The target is hepatic lectin-like protein from Leptotrombidium deliense.

Target sequence: MTTFKNRIKICSSLNAFVLMIDTEFENAFIRENFVGKYWLGALRYPESHNFMKINKSEYVRFTNWRKGEPNNYLQNEYCIETEKGEWNDLSCYEKRFGICEKPIGIGVTVWTEWRISNC

Starting nanobody, numbered sequentially: QVQLQESGGGLVQAGGSLRLSCAASGNISSNSAMGWYRQAPGKERELVAGITSSGRTFYADSVKGRFTISRDNAKNTVYLQMNSLKPEDTAVYYCAVIALVSLRDPVFRYYWGQGTQVTVSS

Backbone model:
């Protein structure tokens, strides 16, 4: 488990990005195949109600927030976690698992899980 | 490596039907997920339908009740039955598969087909 910043560093060292879930189909696959709490590759901007994808200059459109989320608890929740397919905003300084997403060819992307904490 | 071969696209009149097929070649895991996306000119690629290894199905609101996704696990093939087609359904349709391909490389891979054109005339 790592902080969000360290997860970015891990994925970057593999020439990859932190996984972003863009469809309910992908969300279901992650829910069914990955146990635990995982970072998603998006950030809230301080002056925005929206989250921006870290690998693109575009807003997150698909979401699957847990009921009552996002709540920006303590006004410092700029990151997103997913657990059992449900999303929550949280401090980027929490520690979570992560999946790195890397394009490796035309029409192919690798999803690499890193479960061992580096902290 | 997994290769995806789409078939069944073409030109059809509004109100008509088409059936898309996508065969995945190669050794893929039993927990694979398969789906169909589409992209119209000037628009973003969107999920049309998805199906998990357990048989759970997912549909875009715009196609619910008209389209049916199914899979044949023995053939590693996913199907999209498209009924009551509308001009708004005109797009390139892409097959997608998420799978563990090899025990030597135990990471999941997300594969995309080359796409098949579906054109619905009014």
């Amino acid at each position: 488990m790592t902080t969000f910043k360290n997860r970015i560093k891990i994925c970057s060292s593999l020439n990859a990005f932190v996984l972003m879930i863009d469809t309910e189909f992908e969300n279901a696959f992650i829910r069914e195949n990955f146990v635990g709490k995982y970072w998603l590759g998006a950030l809230r901007y301080p002056e925005s109600h929206n989250f921006m994808k870290i690998n693109k200059s575009e807003y997150v459109r698909f979401t699957n927030w847990r009921k009552g989320e996002p709540n920006n608890y303590l006004q410092n929740e700029y990151c997103i976690e997913t657990e059992k397919g449900e999303w929550n905003d949280l401090s980027c300084y929490e520690k979570r698992f992560g999946i790195c997403e890397k394009p490796i060819g035309i029409g192919v992307t690798v999803w690499t899980e890193w479960r061992i904490s580096n902290c | 490596q997994v290769q995806l071969q789409e078939s069944g696209g073409g030109l059809v009149q509004a109100g008509g039907s088409l059936r898309l097929s996508c065969a995945a070649s190669g050794n893929i895991s039993s927990n694979s997920a398969m789906g169909w996306y589409r992209q119209a000119p000037g628009k973003e690629r969107e999920l049309v339908a998805g199906i998990t290894s357990s048989g759970r199905t997912f549909y875009a609101d715009s196609v619910k009740g008209r389209f049916t996704i199914s899979r044949d696990n023995a053939k590693n093939t996913v199907y999209l039955q498209m009924n009551s087609l509308k001009p708004e359904d005109t797009a390139v349709y892409y097959c997608a598969v998420i799978a563990l391909v090899s025990l030597r490389d135990p990471v999941f891979r997300y594969y995309w087909g080359q796409g098949t054109q579906v054109t619905v005339s009014s």

All structures and binding outcomes here are computed, not measured.

Problem 1. In the binder's CDR2, Gly50 grazes target Phe25 and Thr52 rests on target Glu32. What do Gly50Val and Thr52Arg do?

Solution. The design underperforms the starting baseline by a wide margin in silico, with no reliable pose. Added bulk may crowd the interface, but either swap could be responsible. Neither is kept.

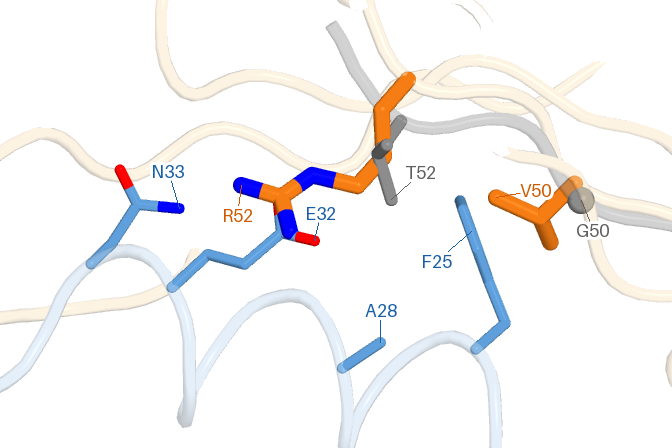
Gly50Val and Thr52Arg are overlaid on the earlier pose, with old side chains gray, new ones orange, and target Phe25, Ala28, Glu32 and Asn33 blue. The close-ups each come from a single predicted structure, whose polar contacts are dashed; the description keeps to bonds found in a majority of the models.

Problem 2. Ala33 in CDR1 lies against target Phe25 and Phe29, and binder Thr52 against target Glu32. How do Ala33Ile and Thr52Met fare?

Solution. The modelled interaction gets much weaker, and the baseline stays. No dependable complex emerges to show which of the larger side chains causes trouble.

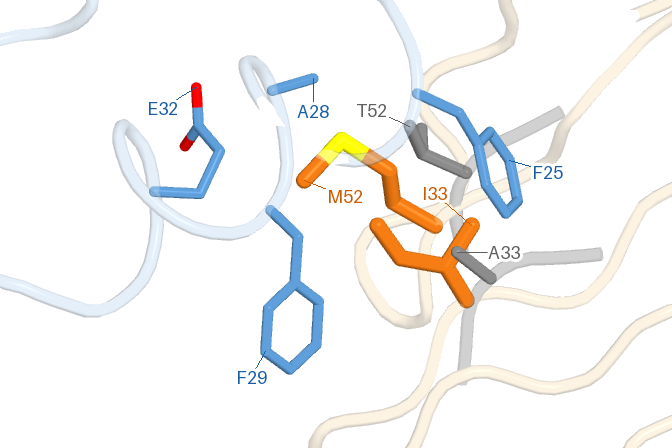
Ala33Ile and Thr52Met appear with target Phe25, Ala28, Phe29 and Glu32.

Problem 3. Tyr59 in CDR2 has no lasting target contact, while Val107 in CDR3 touches target Val110 and Thr112. What follows from Tyr59His and Val107Ile?

Solution. This design underperforms in silico and is dropped. His59 makes no steady contact either, and Ile107 meets target Lys102 in a shifted pose. Binder Leu100 gains target Phe29 and Phe34, but binder Phe108 loses Asn33 and Phe34, possibly a poor trade.

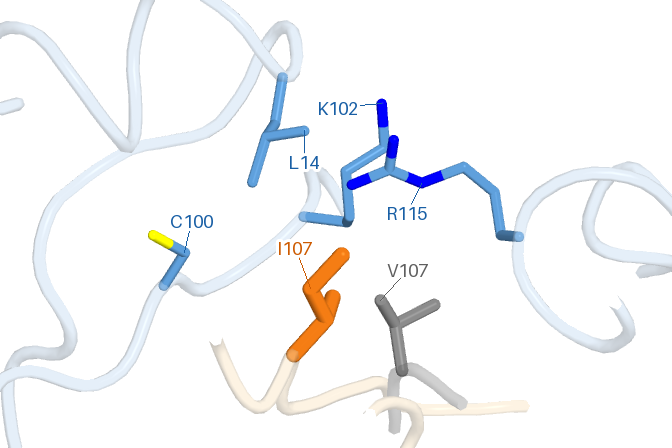
Val107Ile is shown in the new pose with target Leu14, Cys100, Lys102 and Arg115.

Problem 4. Arg56 in CDR2 sits near the like-charged target Arg31. Tyr110 in CDR3 hydrogen-bonds to target Glu26, touches Trp111 and pairs backbones with Thr109. What happens with Arg56Asn and Tyr110Asn?

Solution. The modelled interaction gets weaker, so neither swap stays. The binder shifts, and its Asn56 hydrogen-bonds to target Glu32, but Asn110 holds no steady contact. Losing the tyrosine's contacts probably outweighs any relief from charge repulsion.

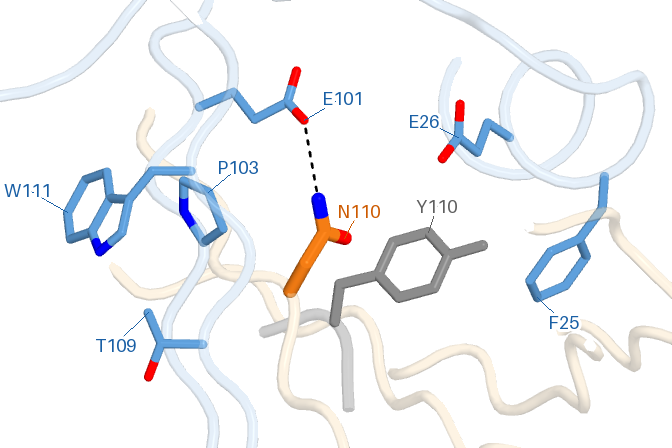
Tyr110Asn is drawn with target Phe25, Glu26, Thr109 and Trp111.

Problem 5. Binder Thr52 contacts target Glu32, and Tyr111 in CDR3 leans on target Val108. How do Thr52His and Tyr111Asn compare with the baseline?

Solution. They underperform heavily in silico, yield no trustworthy pose and are discarded. Position 52 may have little spare room, although removing the aromatic ring at 111 could also explain this.

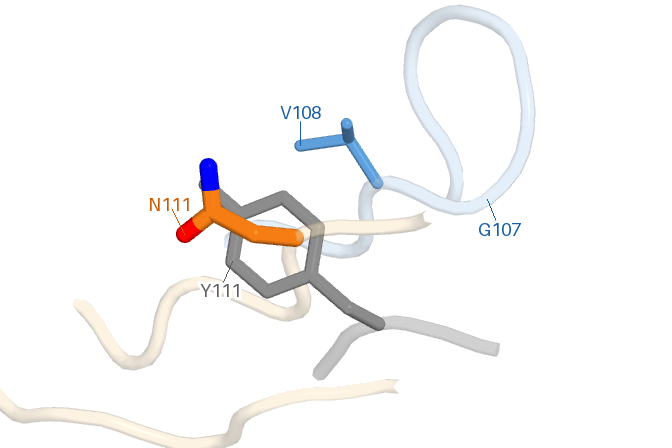
Tyr111Asn appears beside target Gly107 and Val108.

Problem 6. Phe108 in CDR3 nestles against target Phe29, Asn33 and Phe34 and pairs backbones with Trp111. Binder Tyr110 touches target Glu26, Thr109 and Trp111. What do Phe108Ser and Tyr110Glu bring?

Solution. A far weaker modelled interaction leaves the baseline in place. No pose is convincing, but the swaps plausibly strip away aromatic packing and put a negative charge near target Glu26.

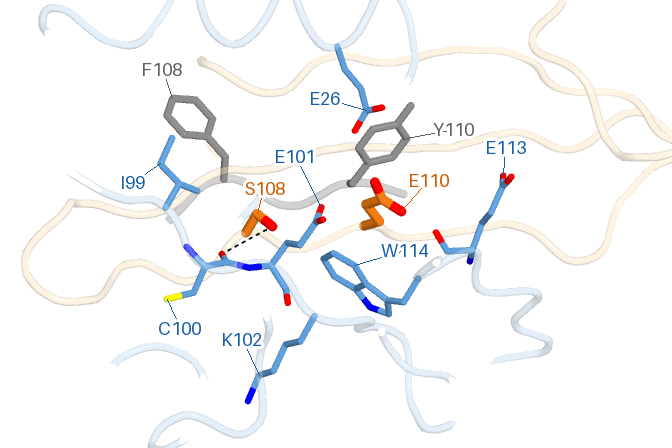
Phe108Ser and Tyr110Glu are shown with target Glu26, Glu101, Lys102 and Trp114.

Problem 7. In CDR3, Val107 touches target Val110 and Thr112, while Arg109 skims target Ile104, Thr109 and Val110. What is the effect of Val107Thr and Arg109Ala?

Solution. In silico, the design underperforms badly and is set aside. It cannot be placed reliably, and the modest original contacts do not explain so large a loss.

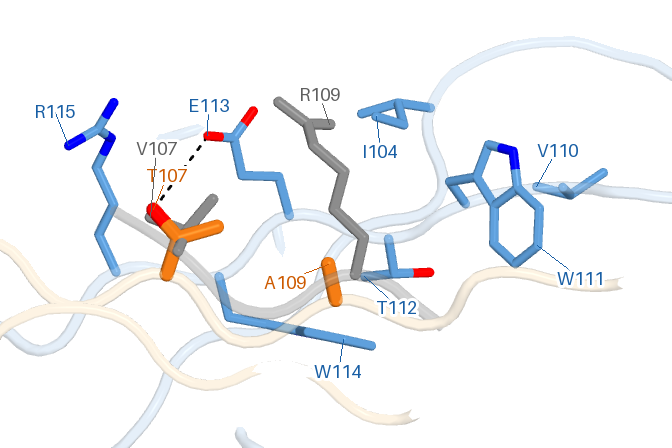
Val107Thr and Arg109Ala appear with target Ile104, Val110 and Thr112.

Problem 8. Pro106 in CDR3 has no consistent contact with the target. What does Pro106Arg do?

Solution. The design outperforms in silico and becomes the baseline. Arg106 forms a salt bridge with target Glu113, lies against Phe34 and hydrogen-bonds to the Asn33 backbone. Its reach and charge seem to outweigh the contacts lost by binder Asn31 and Val107.

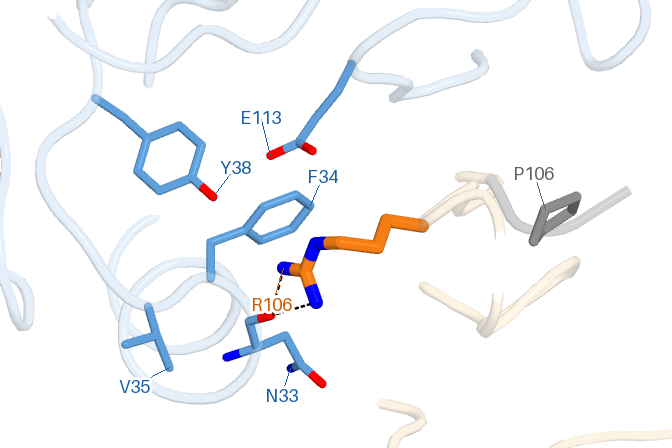
Pro106Arg is shown in the new pose with target Asn33, Phe34 and Glu113.

Problem 9. Binder Ala33 touches target Phe25 and Phe29, and binder Arg106 engages target Asn33, Phe34 and Glu113. What comes of Ala33Tyr and Arg106Met?

Solution. The modelled interaction weakens sharply, and both swaps are dropped. Tyr33 adds contacts with target Ala28 and Glu32, but the pose moves and framework Tyr37 loses target Thr23 and Phe25. Uncharged Met106 gives up the salt bridge and hydrogen bond. Either change could account for the decline.

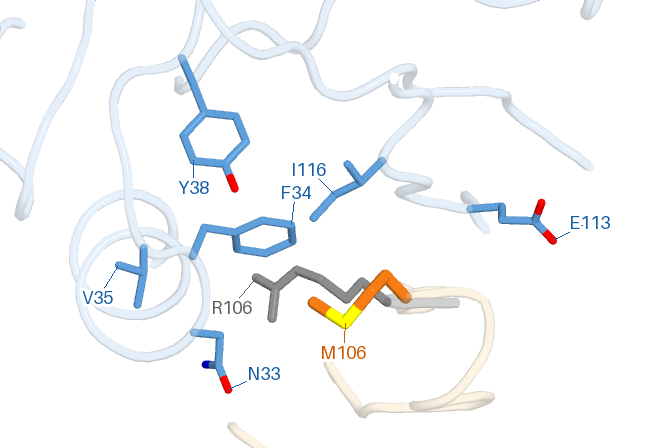
Arg106Met is drawn with target Asn33, Phe34 and Glu113.

Problem 10. Binder Thr52 now hydrogen-bonds to target Glu32, and binder Phe108 sits against target Phe29, Asn33 and Phe34. How do Thr52Phe and Phe108Asp perform?

Solution. They greatly underperform in silico, with no credible pose, so the baseline holds. Phenylalanine lacks threonine's hydroxyl, and aspartate probably suits an aromatic patch poorly, but these effects cannot be separated.

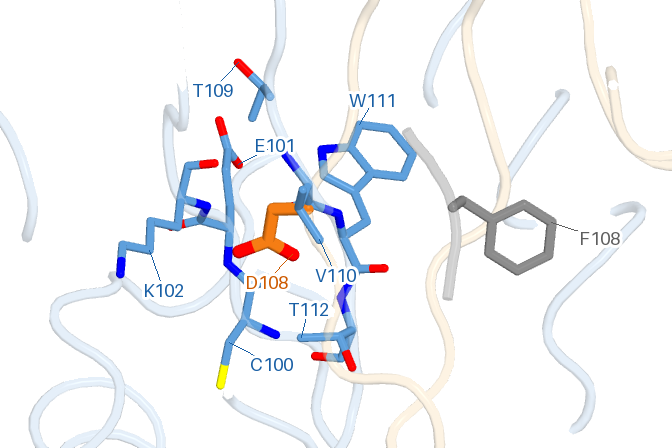
Phe108Asp is overlaid on the earlier pose with target Thr109, Val110, Trp111 and Thr112.

Problem 11. Binder Arg106 reaches target Glu113, Phe34 and the Asn33 backbone. What does Arg106Val alone change?

Solution. The modelled interaction gets much weaker, so arginine stays. Valine keeps only the Phe34 contact, and binder Tyr37 again loses its hold as the pose shifts. Together with the methionine variant, this suggests that arginine's polar contacts help orient the binder.

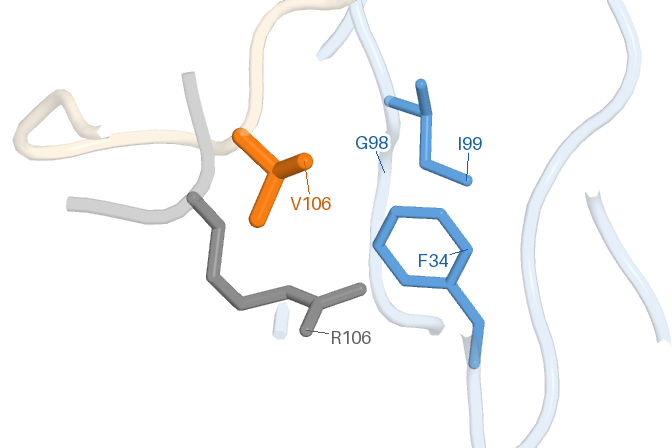
Arg106Val is shown in the new pose with target Phe34, Gly98 and Ile99.

Problem 12. Binder Tyr110 hydrogen-bonds to target Glu26 and the Thr109 backbone, and rests on Trp111. How does Tyr110Ser fare?

Solution. It underperforms the baseline in silico and is not adopted. Ser110 only brushes target Gly107 and Val108, and binder Ile98 loses target Phe25. The small side chain probably leaves a gap.

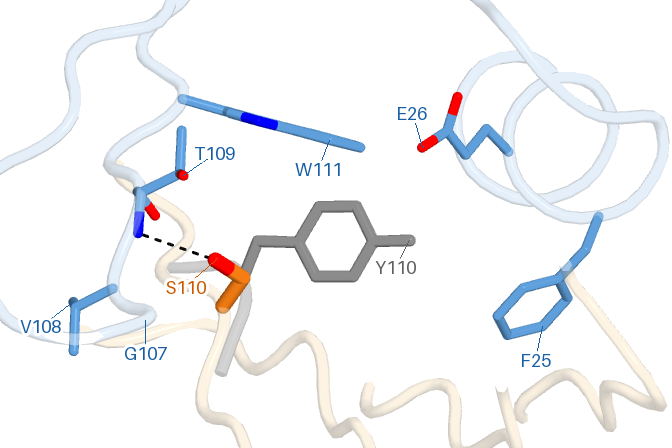
Tyr110Ser appears with target Glu26, Gly107, Val108, Thr109 and Trp111.

Problem 13. Binder Ala33 meets target Phe25 and Phe29, while binder Tyr110 meets target Glu26, Thr109 and Trp111. What happens when Ala33Ile accompanies Tyr110Ser?

Solution. The modelled interaction gets stronger, and both swaps enter the baseline. Ile33 spans Phe25, Ala28 and Phe29 on the target helix, and binder Phe58 and Ala96 also reach Phe25. Ser110 hydrogen-bonds to the backbone of target Gly107 and Thr109 and touches Trp111. Since serine alone underperforms, isoleucine makes the difference, probably through fuller hydrophobic packing.

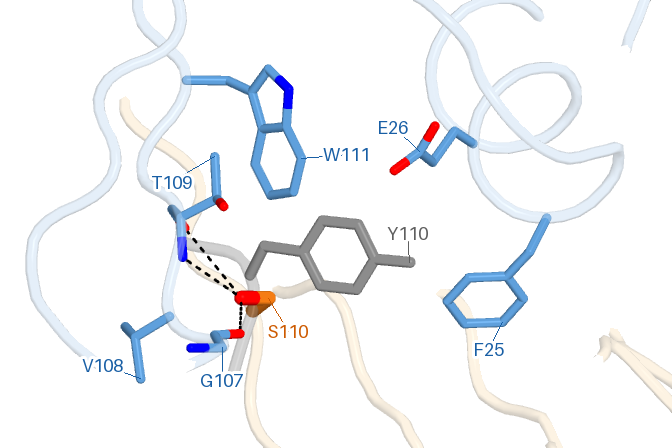
Tyr110Ser is drawn with target Phe25, Gly107, Thr109 and Trp111.

Problem 14. Binder Ser110 bonds to the target backbone at Gly107 and Thr109 and contacts Trp111. With Ile33 present, what does Ser110Tyr do?

Solution. The design underperforms in silico, so serine remains. Tyrosine lies against target Phe25 and Glu26 without the backbone bonds, and binder Phe108 loses its packing against target Trp111. The positions appear coupled: Ile33 may seat the binder in a way that suits a smaller residue at 110.

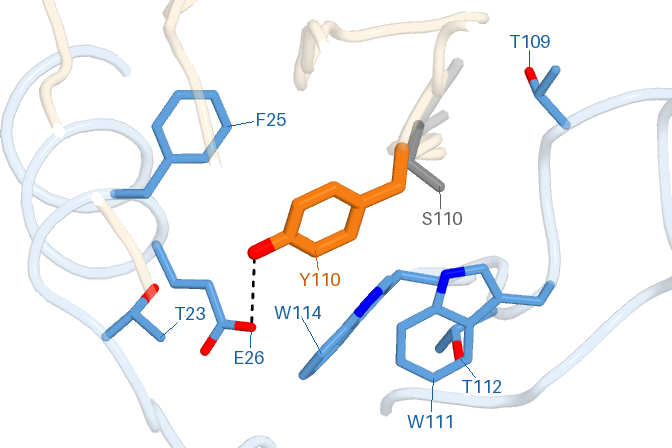
Ser110Tyr appears with target Phe25, Glu26, Thr109 and Trp111.

Problem 15. In CDR1, Asn31 only grazes target Asn33, and Ser32 has no stable target contact. What results from Asn31Ile and Ser32Met?

Solution. The pair outperforms the baseline in silico and is carried forward. Met32 settles against target Phe29 and Asn33, while Ile31 finds no steady partner. Methionine's flexible, nonpolar chain plausibly extends coverage of the helix, though neither swap is tested alone.

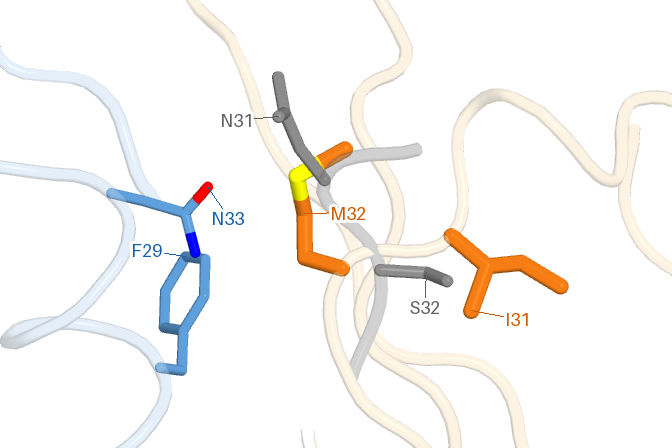
Asn31Ile and Ser32Met are shown with target Phe29 and Asn33.

Problem 16. Gly35 in CDR1 lightly touches target Phe25. What does Gly35Asn do?

Solution. The modelled interaction becomes far weaker, and glycine stays. No reliable pose emerges, perhaps because a polar side chain cannot fit beside that ring.

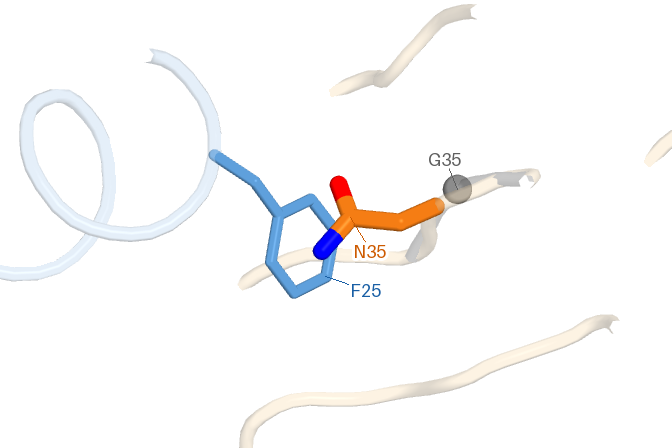
Gly35Asn is overlaid on the earlier pose beside target Phe25.

The best design overall comes from Problem 15. It carries Asn31Ile, Ser32Met, Ala33Ile, Pro106Arg and Tyr110Ser, far outperforms the start in silico, and has a confidently predicted interface.

Final sequence: QVQLQESGGGLVQAGGSLRLSCAASGNISSIMIMGWYRQAPGKERELVAGITSSGRTFYADSVKGRFTISRDNAKNTVYLQMNSLKPEDTAVYYCAVIALVSLRDRVFRSYWGQGTQVTVSS

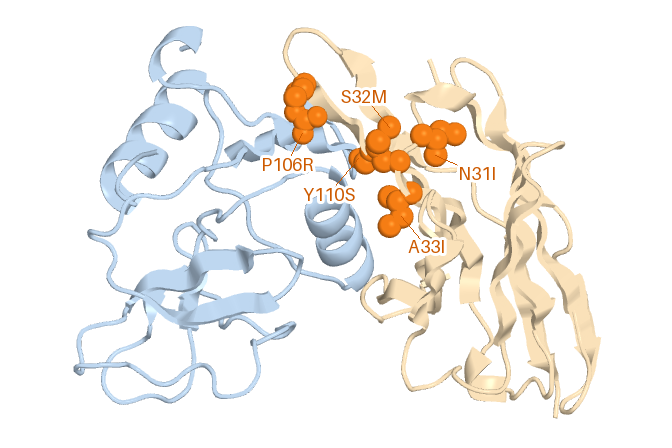
The final complex shows the target in pale blue and the binder in pale orange, with side chains changed from the start as orange spheres.

The predictions favor a binder that covers target Phe25 and Phe29 with nonpolar and aromatic side chains, here Met32, Ile33, Tyr37, Leu47, Phe58, Ala96, Ile98 and Phe108. They also favor backbone pairing from binder positions 108 and 110 to the target strand at Trp111 and Thr109. Position 110 is best chosen together with 33: tyrosine with alanine, serine with isoleucine.

Among polar contacts, the models favor binder Thr52 beside target Glu32, and Arg106, which keeps its bond to the target Asn33 backbone in the final design even though its salt bridge is absent. They disfavor valine at binder position 106 and asparagine at 35. Larger residues at 50 or 52, small polar ones at 108, and the changes tried at 107 and 109 also look worth avoiding, though that evidence comes only from paired swaps.